A binder at this site faces a mixed chemical problem. The target, a short-chain dehydrogenase from leotiomyceta, presents strand backbone that can accept and donate hydrogen bonds, nonpolar side chains that favor burial, and charged groups that are costly to take out of water. All structures and binding effects described here are computed, and none has been measured.

The target sequence: MADIASHKQRLDGVIVAAGINHVANALDYSDSDIQRIIDTNYKGVFYSATAAGRQMLEHKTRGSILLIASMSGLIANKGMNSSIYNSSKAAVIQLGRSLAMEWAKVDPQGRGGIRVNTLCPGHIVTPMAQMVIDQDPATKEIWESENMMGRLSKPEEFRGLALLLMSEASSFMTGSTTVCDGGHTAW

The starting binder, a 65-residue minibinder: RKVKAKVDDKEVEFDVGDDSVNKILFNKEEKTVTYQFIDKDGNVKEETLPAEDPEKSLMGIDVLF

Structure prediction before any mutation:
Amino acid sequence: MADIASHKQRLDGVIVAAGINHVANALDYSDSDIQRIIDTNYKGVFYSATAAGRQMLEHKTRGSILLIASMSGLIANKGMNSSIYNSSKAAVIQLGRSLAMEWAKVDPQGRGGIRVNTLCPGHIVTPMAQMVIDQDPATKEIWESENMMGRLSKPEEFRGLALLLMSEASSFMTGSTTVCDGGHTAW
Amino acid sequence: RKVKAKVDDKEVEFDVGDDSVNKILFNKEEKTVTYQFIDKDGNVKEETLPAEDPEKSLMGIDVLF
Repeated sequence: MADIASHKQRLDGVIVAAGINHVANALDYSDSDIQRIIDTNYKGVFYSATAAGRQMLEHKTRGSILLIASMSGLIANKGMNSSIYNSSKAAVIQLGRSLAMEWAKVDPQGRGGIRVNTLCPGHIVTPMAQMVIDQDPATKEIWESENMMGRLSKPEEFRGLALLLMSEASSFMTGSTTVCDGGHTAW
Repeated sequence: RKVKAKVDDKEVEFDVGDDSVNKILFNKEEKTVTYQFIDKDGNVKEETLPAEDPEKSLMGIDVLF
């Protein structure tokens, strides 16, 4: 587990993202592929989130933690077999709720008041998405057609939500799941 | 893979390993943002930049994708 330089300093906010995928039928996954995906997508996020929470508690910081999950934590992705990725992202969503519950109230020592929220992006044109498209070019057309907006997103389209969730503009948001997916999961 | 972030009109580039956990960390007192990448073997790559303009610091969320 990596040591964060922030152990020495207060930590006001953190955004945590991890997401590796391997498209395969559930019966065809190797044990090592399963372990690799869970270690990165869930355990890595868990360790990062709890390290941040520990530091915020120790410095009595009213911090904000944003976990990057995925629309795949909410739906099965018709036409694409990625059961381990999907379940790992669902686990991140539920982790966010649990940590929000644990850290929301301020105790008598002044610890707590930490918000924890998740963001569920839809399809983004990223290196990971490009890998999937390269292996199955028809997937891009499927993804575009499954979004109400008929297109894939760009990474910059998530900046406004990050700003909202990391700032006092979202002071009453904790344990939330925010979906930004071009309408994919809403129809 | 290589990812770029833009902070206060400065571009920085990171060489991020496969299977990494990626973070953006904020310190309001020091007015800094830290990009941290931790690979599957626990190797850490990080860089801390001034965060004079918080909105520009969040423009770096792109590196997480």

Binder strand 3 pairs with the target backbone from Asp12 to Ala17, while the binder's helix and tail lie around target Arg159. Each step mutates the reference, meaning the best design so far, and its mutations are dropped unless that design becomes the new reference.

## Step 1: D19V and E29D

What do D19V and E29D do to the binder's loops? Binder Asp19 rests on target Ile20 and forms a salt bridge with Arg36, while binder Glu29 lies against target Arg10.

The pair is predicted to diminish binding. Val19 finds no lasting partner and binder Val21 leaves target Gly44. Asp29 gains a salt bridge to Arg10, but this apparently cannot compensate.

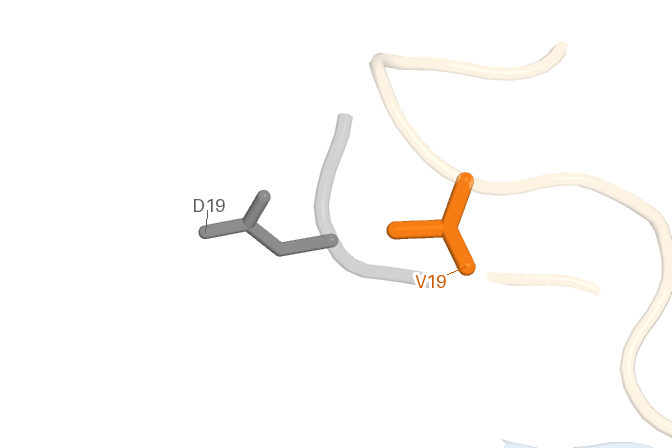
D19V, with no target residue near enough to draw; close-ups show old side chains in gray, new ones in orange and target residues in blue. In every panel, a dashed line is a polar contact in that particular model; the discussion ignores those that don't recur across predictions.

## Step 2: D19S and F26V

How does D19S fare alongside F26V? Binder Asp19 holds the Arg36 salt bridge; Phe26 makes backbone hydrogen bonds with target Asp12 and Gly13 and presses on Gly13 and Met166.

Predicted binding diminishes, and the binder shifts. Ser19 has no stable contact, and Val26 keeps the backbone bonds but misses Met166. Either loss could contribute.

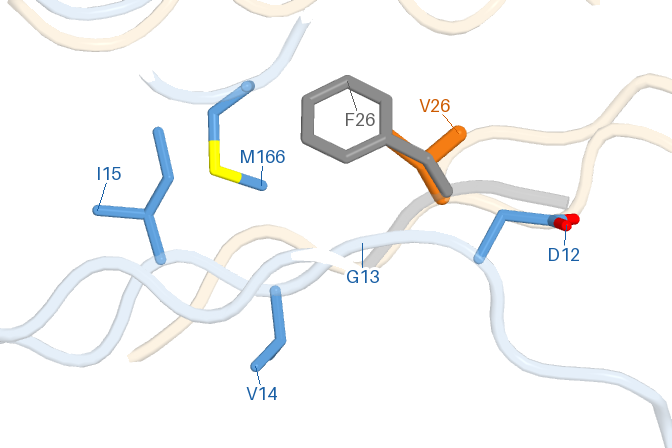
F26V with target Asp12, Gly13, Val14, Ile15 and Met166.

## Step 3: K23Y and L64Y

What follows from two tyrosines, K23Y and L64Y? Binder Lys23 hydrogen-bonds to target Ser48, and binder Leu64 sits on target Ile15 and Ala17.

They are predicted to diminish binding sharply. Tyr23 turns to target Ala2 and Ile4, and Tyr64 to Thr126, Pro127 and Pro155. Both rings leave the original partners, suggesting that one or both fit poorly there.

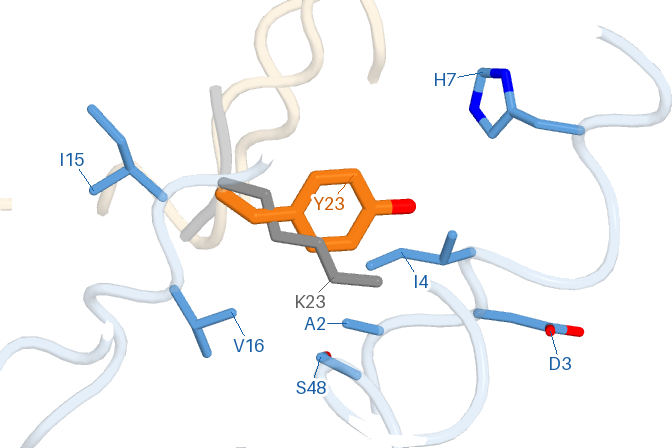
K23Y with target Ala2, Asp3, Ile4, His7, Ile15, Val16 and Ser48.

## Step 4: D19P and E29T

What if D19P and E29T remove two negative charges? Binder Asp19 and Glu29 meet target Arg36 and Arg10, respectively.

This step is expected to diminish binding. Pro19 only grazes target Gly19 and Ile20, Thr29 skims Arg10 and Asp12, and binder Val21 loses target Ala18 and Gly44. Both loops seem less firmly seated.

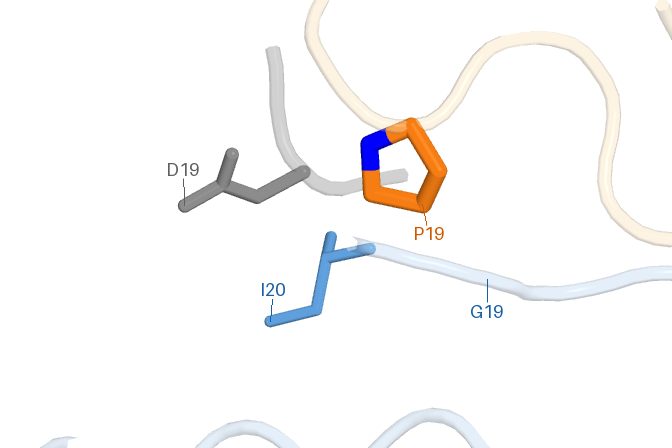
D19P near target Gly19 and Ile20, with the old binder overlaid on the new pose.

## Step 5: N27M and G42L

What is the effect of N27M with G42L? Binder Asn27 hydrogen-bonds to target Gln9 and the backbone of Arg10; binder Gly42 has no regular target contact.

The model predicts greatly diminished binding. Met27 merely brushes target Arg10, Leu11 and Asp12, and cannot reproduce the amide's hydrogen bonds. Leu42 stays clear of the target, though replacing glycine could strain the binder's fold.

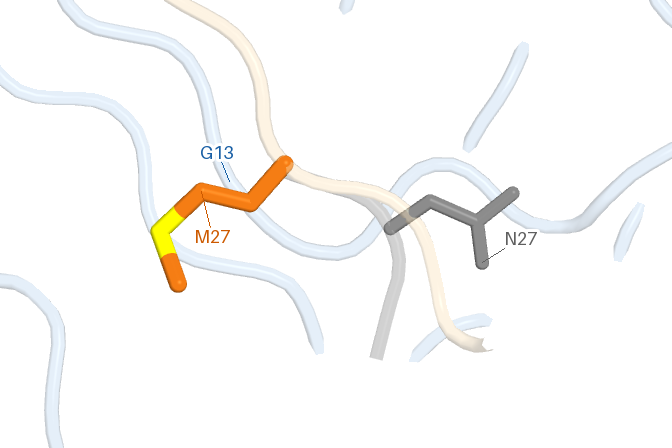
N27M beside target Gly13, with the old binder overlaid on the new pose.

## Step 6: V21F and N27W

How do the aromatic mutations V21F and N27W affect strand 3? Binder Val21 nestles against target Ala18 and Gly44, and Asn27 bonds to target Gln9 and Arg10.

Binding is predicted to diminish severely. No reliable pose emerges, so new contacts cannot be read. Crowding at either end of the strand is plausible, as is the loss of Asn27's hydrogen bonds.

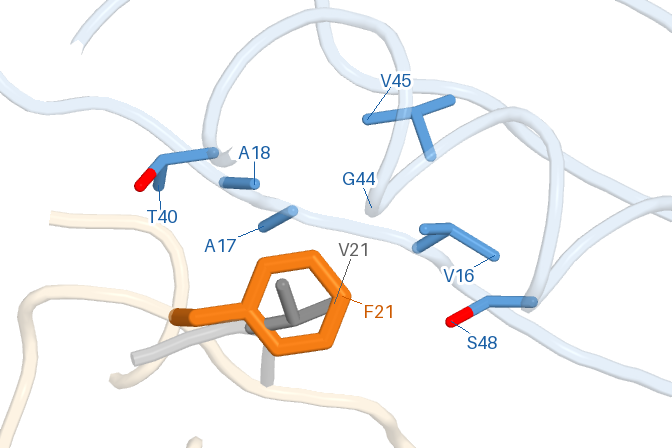
V21F with target Val16, Ala17, Ala18, Thr40, Gly44, Val45 and Ser48.

## Step 7: D19L and E29Q

What happens with D19L and E29Q? The binder's two acids again start beside target Arg36 and Arg10.

Together the mutations are predicted to diminish binding. Leu19 settles on nothing, and Gln29 makes only glancing contact with target Arg10 and Asp12. Neutral side chains probably offer these arginines less than the acids do.

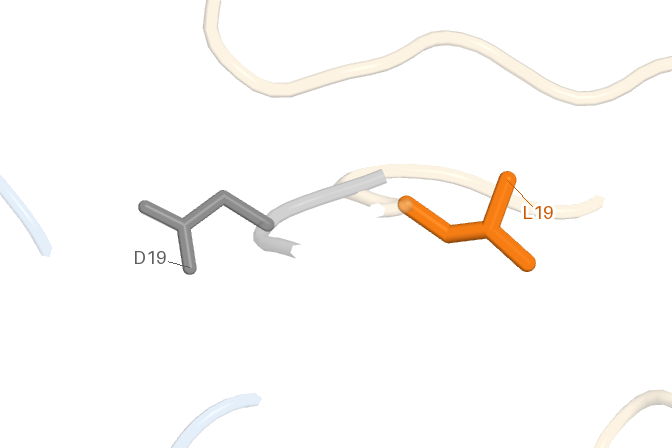
D19L, with the old binder overlaid on the new pose and no target residue in drawing range.

## Step 8: V44I and M59G

What comes of V44I and M59G? Binder Val44 has no steady partner, whereas Met59, in the helix, touches target Arg159 and hydrogen-bonds to it through its own backbone.

Modelled binding diminishes. Ile44 just reaches target Asp3, Gly59 scarcely meets Arg159, and binder Asp19 loses target Ile20 and Arg36. Glycine removes packing surface and tends to loosen helices, making it the likelier cause.

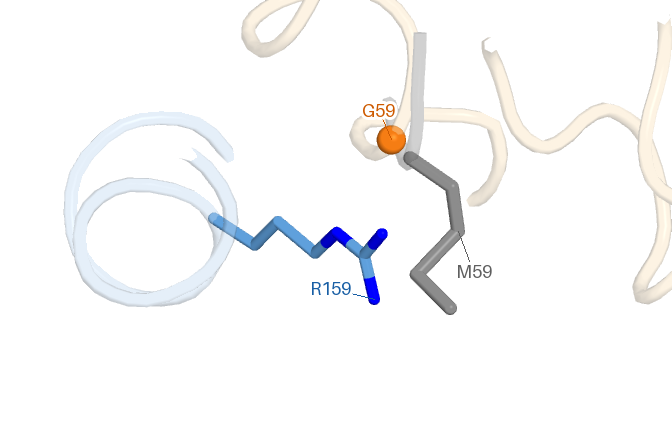
M59G with target Arg159.

## Step 9: D19M and I38E

What does D19M do when paired with I38E? Binder Asp19 contacts target Ile20 and Arg36, and binder Ile38 has no lasting target contact.

The prediction is diminished binding. Neither new residue engages the target, binder Val21 leaves target Ala18 and Gly44, and binder Lys6 approaches the likewise positive target Arg159. Losing Asp19 is a recurring suspect, although it is never mutated alone.

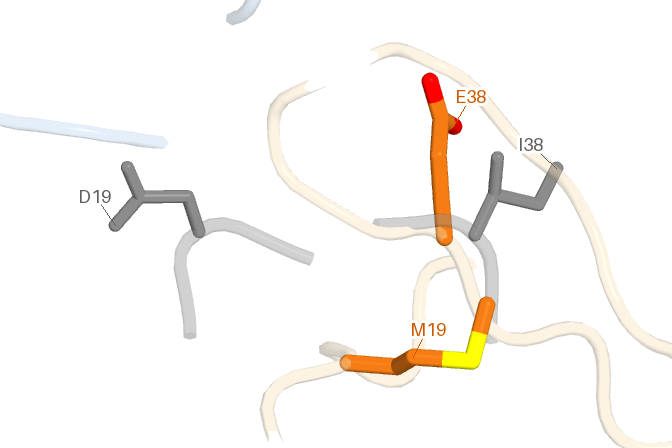
D19M and I38E, with the old binder overlaid on the new pose and no target residue close enough to show.

## Step 10: S20T and D53N

How much do the conservative mutations S20T and D53N matter? Binder Ser20 lightly touches target Ala17, Ala18 and Thr40; binder Asp53 has no settled contact.

They are predicted to diminish binding greatly. Neither replacement holds the target, and neighboring Asp19 loses target Ile20 and Arg36. Threonine's branch may reshape the loop, but the contacts do not explain so large an effect.

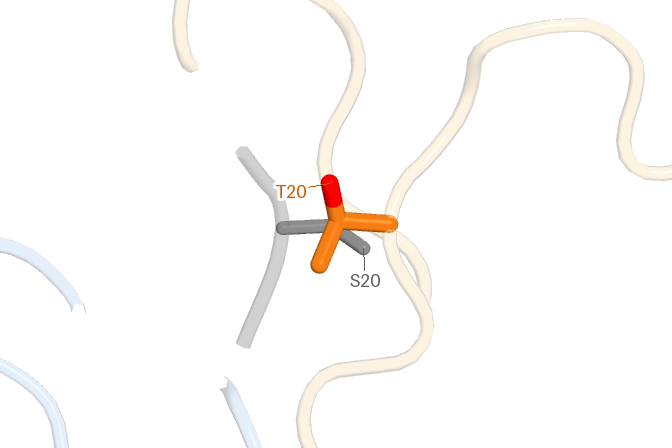
S20T, with no target residue near enough to draw.

## Step 11: F26V and I61N

How does F26V behave with I61N? Binder Phe26 covers target Gly13 and Met166, and binder Ile61 leans on target Arg159.

Predicted binding diminishes steeply, and the model cannot place the binder with confidence. Removing nonpolar surface from both strand and tail may weaken two supports at once.

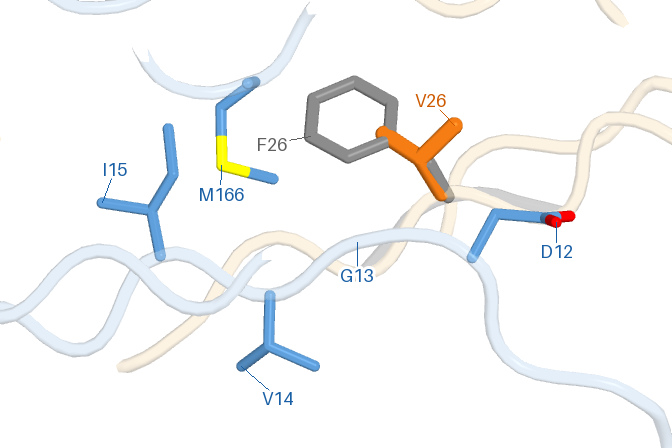
F26V with target Asp12, Gly13, Val14, Ile15 and Met166.

## Step 12: N22V and K23T

What do N22V and K23T bring to strand 3? Binder Asn22 pairs backbone to backbone with target Ala17, and Lys23 touches and hydrogen-bonds to target Ser48.

The pair is predicted to boost binding and becomes the reference. Val22 keeps the backbone bond, while Thr23 only skims target Ile4, Val14, Ile15, Val16 and Ser48. Binder Leu58 takes over Met59's packing against target Arg159. Both new residues favor strands, which may steady the pairing; removing lysine's charge from a largely nonpolar patch could also help.

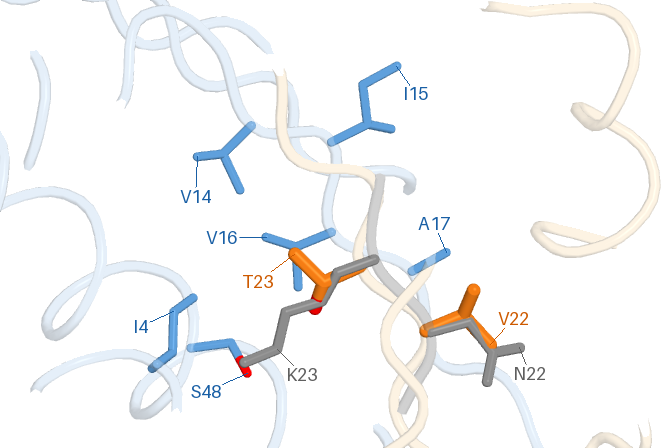
K23T and N22V with target Ile4, Val14, Ile15, Val16, Ala17 and Ser48.

## Step 13: L25M and M59F

What changes with L25M and M59F? Binder Leu25 lies on target Ile4, Leu11 and Val14, and Met59 now hardly touches target Arg159.

Predicted binding is essentially unchanged, so the reference stays. Met25 keeps those partners and adds target His7. Phe59 rests on Arg159, but binder Leu58 lets go of it, so contacts may simply be traded.

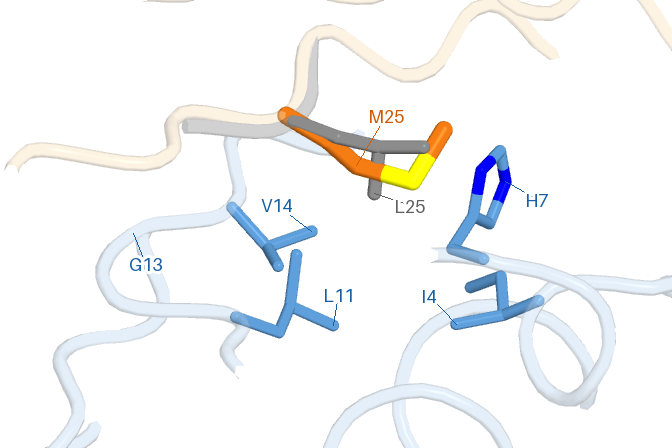
L25M with target Ile4, His7, Leu11, Gly13 and Val14.

## Step 14: F26I and E30D

Where do F26I and E30D lead? Binder Phe26 contacts target Gly13, Ile15 and Met166, and Glu30 grazes target Gln9.

The computed effect on binding is negligible, and neither is kept. Ile26 retains the backbone bonds and Gly13, while Asp30 has no steady partner. Binder Leu58 picks up Ile15 and Met166, perhaps making up for the missing ring.

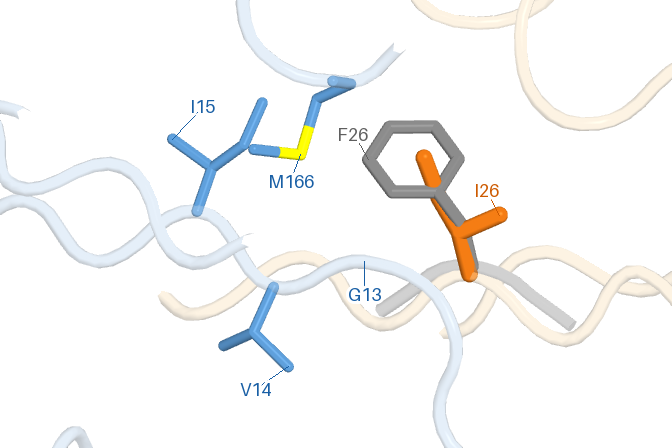
F26I with target Gly13, Val14, Ile15 and Met166.

## Step 15: T23V and L58V

What about two valines, T23V and L58V? Binder Thr23 brushes the target's strand and Ser48; Leu58 touches target Arg159, Ala162 and Leu163, with a backbone hydrogen bond to Arg159.

Binding is predicted to hold about level, leaving the reference in place. Val23 settles on target Val16, and Val58 keeps Ala162 and Leu163 while binder Met59 resumes holding Arg159. Threonine's hydroxyl appears dispensable in this combination.

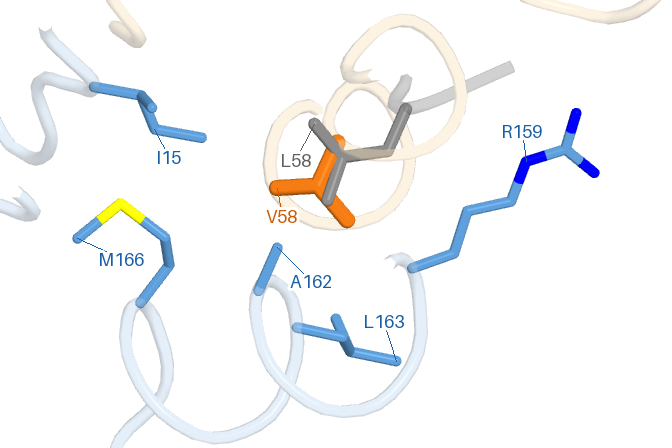
L58V with target Ile15, Arg159, Ala162, Leu163 and Met166.

## Step 16: V22A and F26L

How does the strand respond to V22A and F26L? Binder Val22 bonds to the backbone of target Ala17, and Phe26 lies across target Gly13, Ile15 and Met166.

This combination is predicted to boost binding and is carried forward. The backbone bonds persist, Leu26 keeps Gly13 and Met166, and binder Leu58 gains Ile15 and Met166. Leucine may leave room for the helix while still reaching Met166, as valine and isoleucine do not, though Ala22 could share the credit. Alanine favors strands less than valine, so strand preference cannot be the whole story. Binder Asp19 loses its salt bridge to target Arg36, which thus seems optional here.

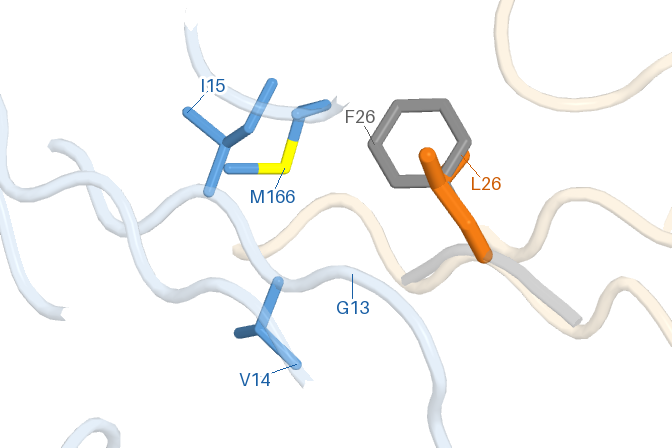
F26L with target Gly13, Val14, Ile15 and Met166.

## Step 17: Q36V and E46N

What do Q36V and E46N do beyond the pairing strand? Binder Gln36 rests on target Ala5 and hydrogen-bonds to His7, which binder Glu46 touches faintly.

They are predicted to diminish binding. Neither replacement holds the target, and binder Met59 loses target Leu163. The Asp19 salt bridge returns, but probably cannot offset the lost grip near His7.

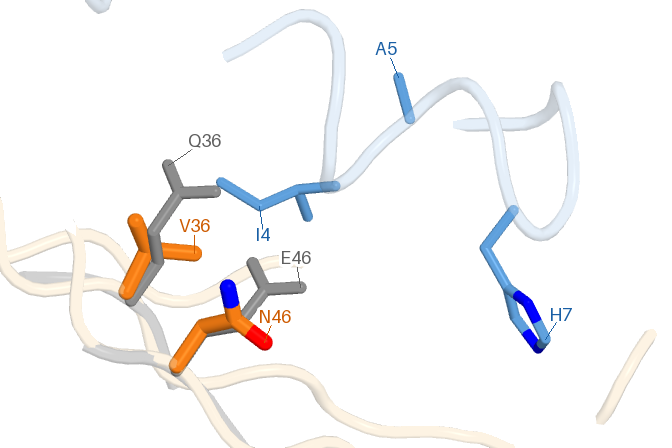
Q36V and E46N with target Ile4, Ala5 and His7.

## What the target favors

The best design comes from step 16. It carries N22A, K23T and F26L, has a confidently modelled interface, and is predicted to bind far better than the start.

Its sequence: RKVKAKVDDKEVEFDVGDDSVATILLNKEEKTVTYQFIDKDGNVKEETLPAEDPEKSLMGIDVLF

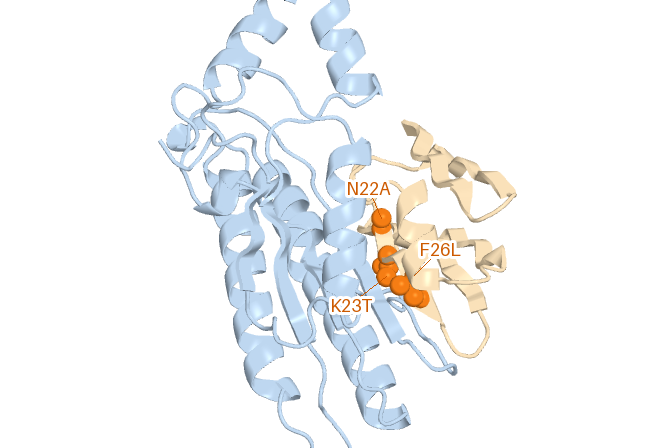
The final complex, with the target pale blue, the binder pale orange and side chains that differ from the start as orange spheres.

The predictions favor a binder strand whose positions 22, 24 and 26 pair with the backbone of target Ala17, Ile15, Gly13 and Asp12. Compact, uncharged side chains suit binder positions 21 to 23, leucine or methionine at 25 covers target Leu11 and Val14, and leucine at 26 reaches Met166. Binder Leu58 and Met59 add nonpolar contact with the target's helix around Ala162 and Leu163, while Asp62 pairs with target Arg159 and Leu64 and Phe65 cover target Phe158 and Ala17.

At the edges, the predictions favor keeping binder Asn27 and Gln36 for hydrogen bonds to target Arg10 and His7, along with Asp19 and Ser20 in the loop. They disfavor designs with aromatic rings at binder positions 21, 23 or 27, tyrosine at 64, valine at 26, glycine at 59 or asparagine at 61. Because every mutation comes with a partner, these preferences for single positions remain inferences.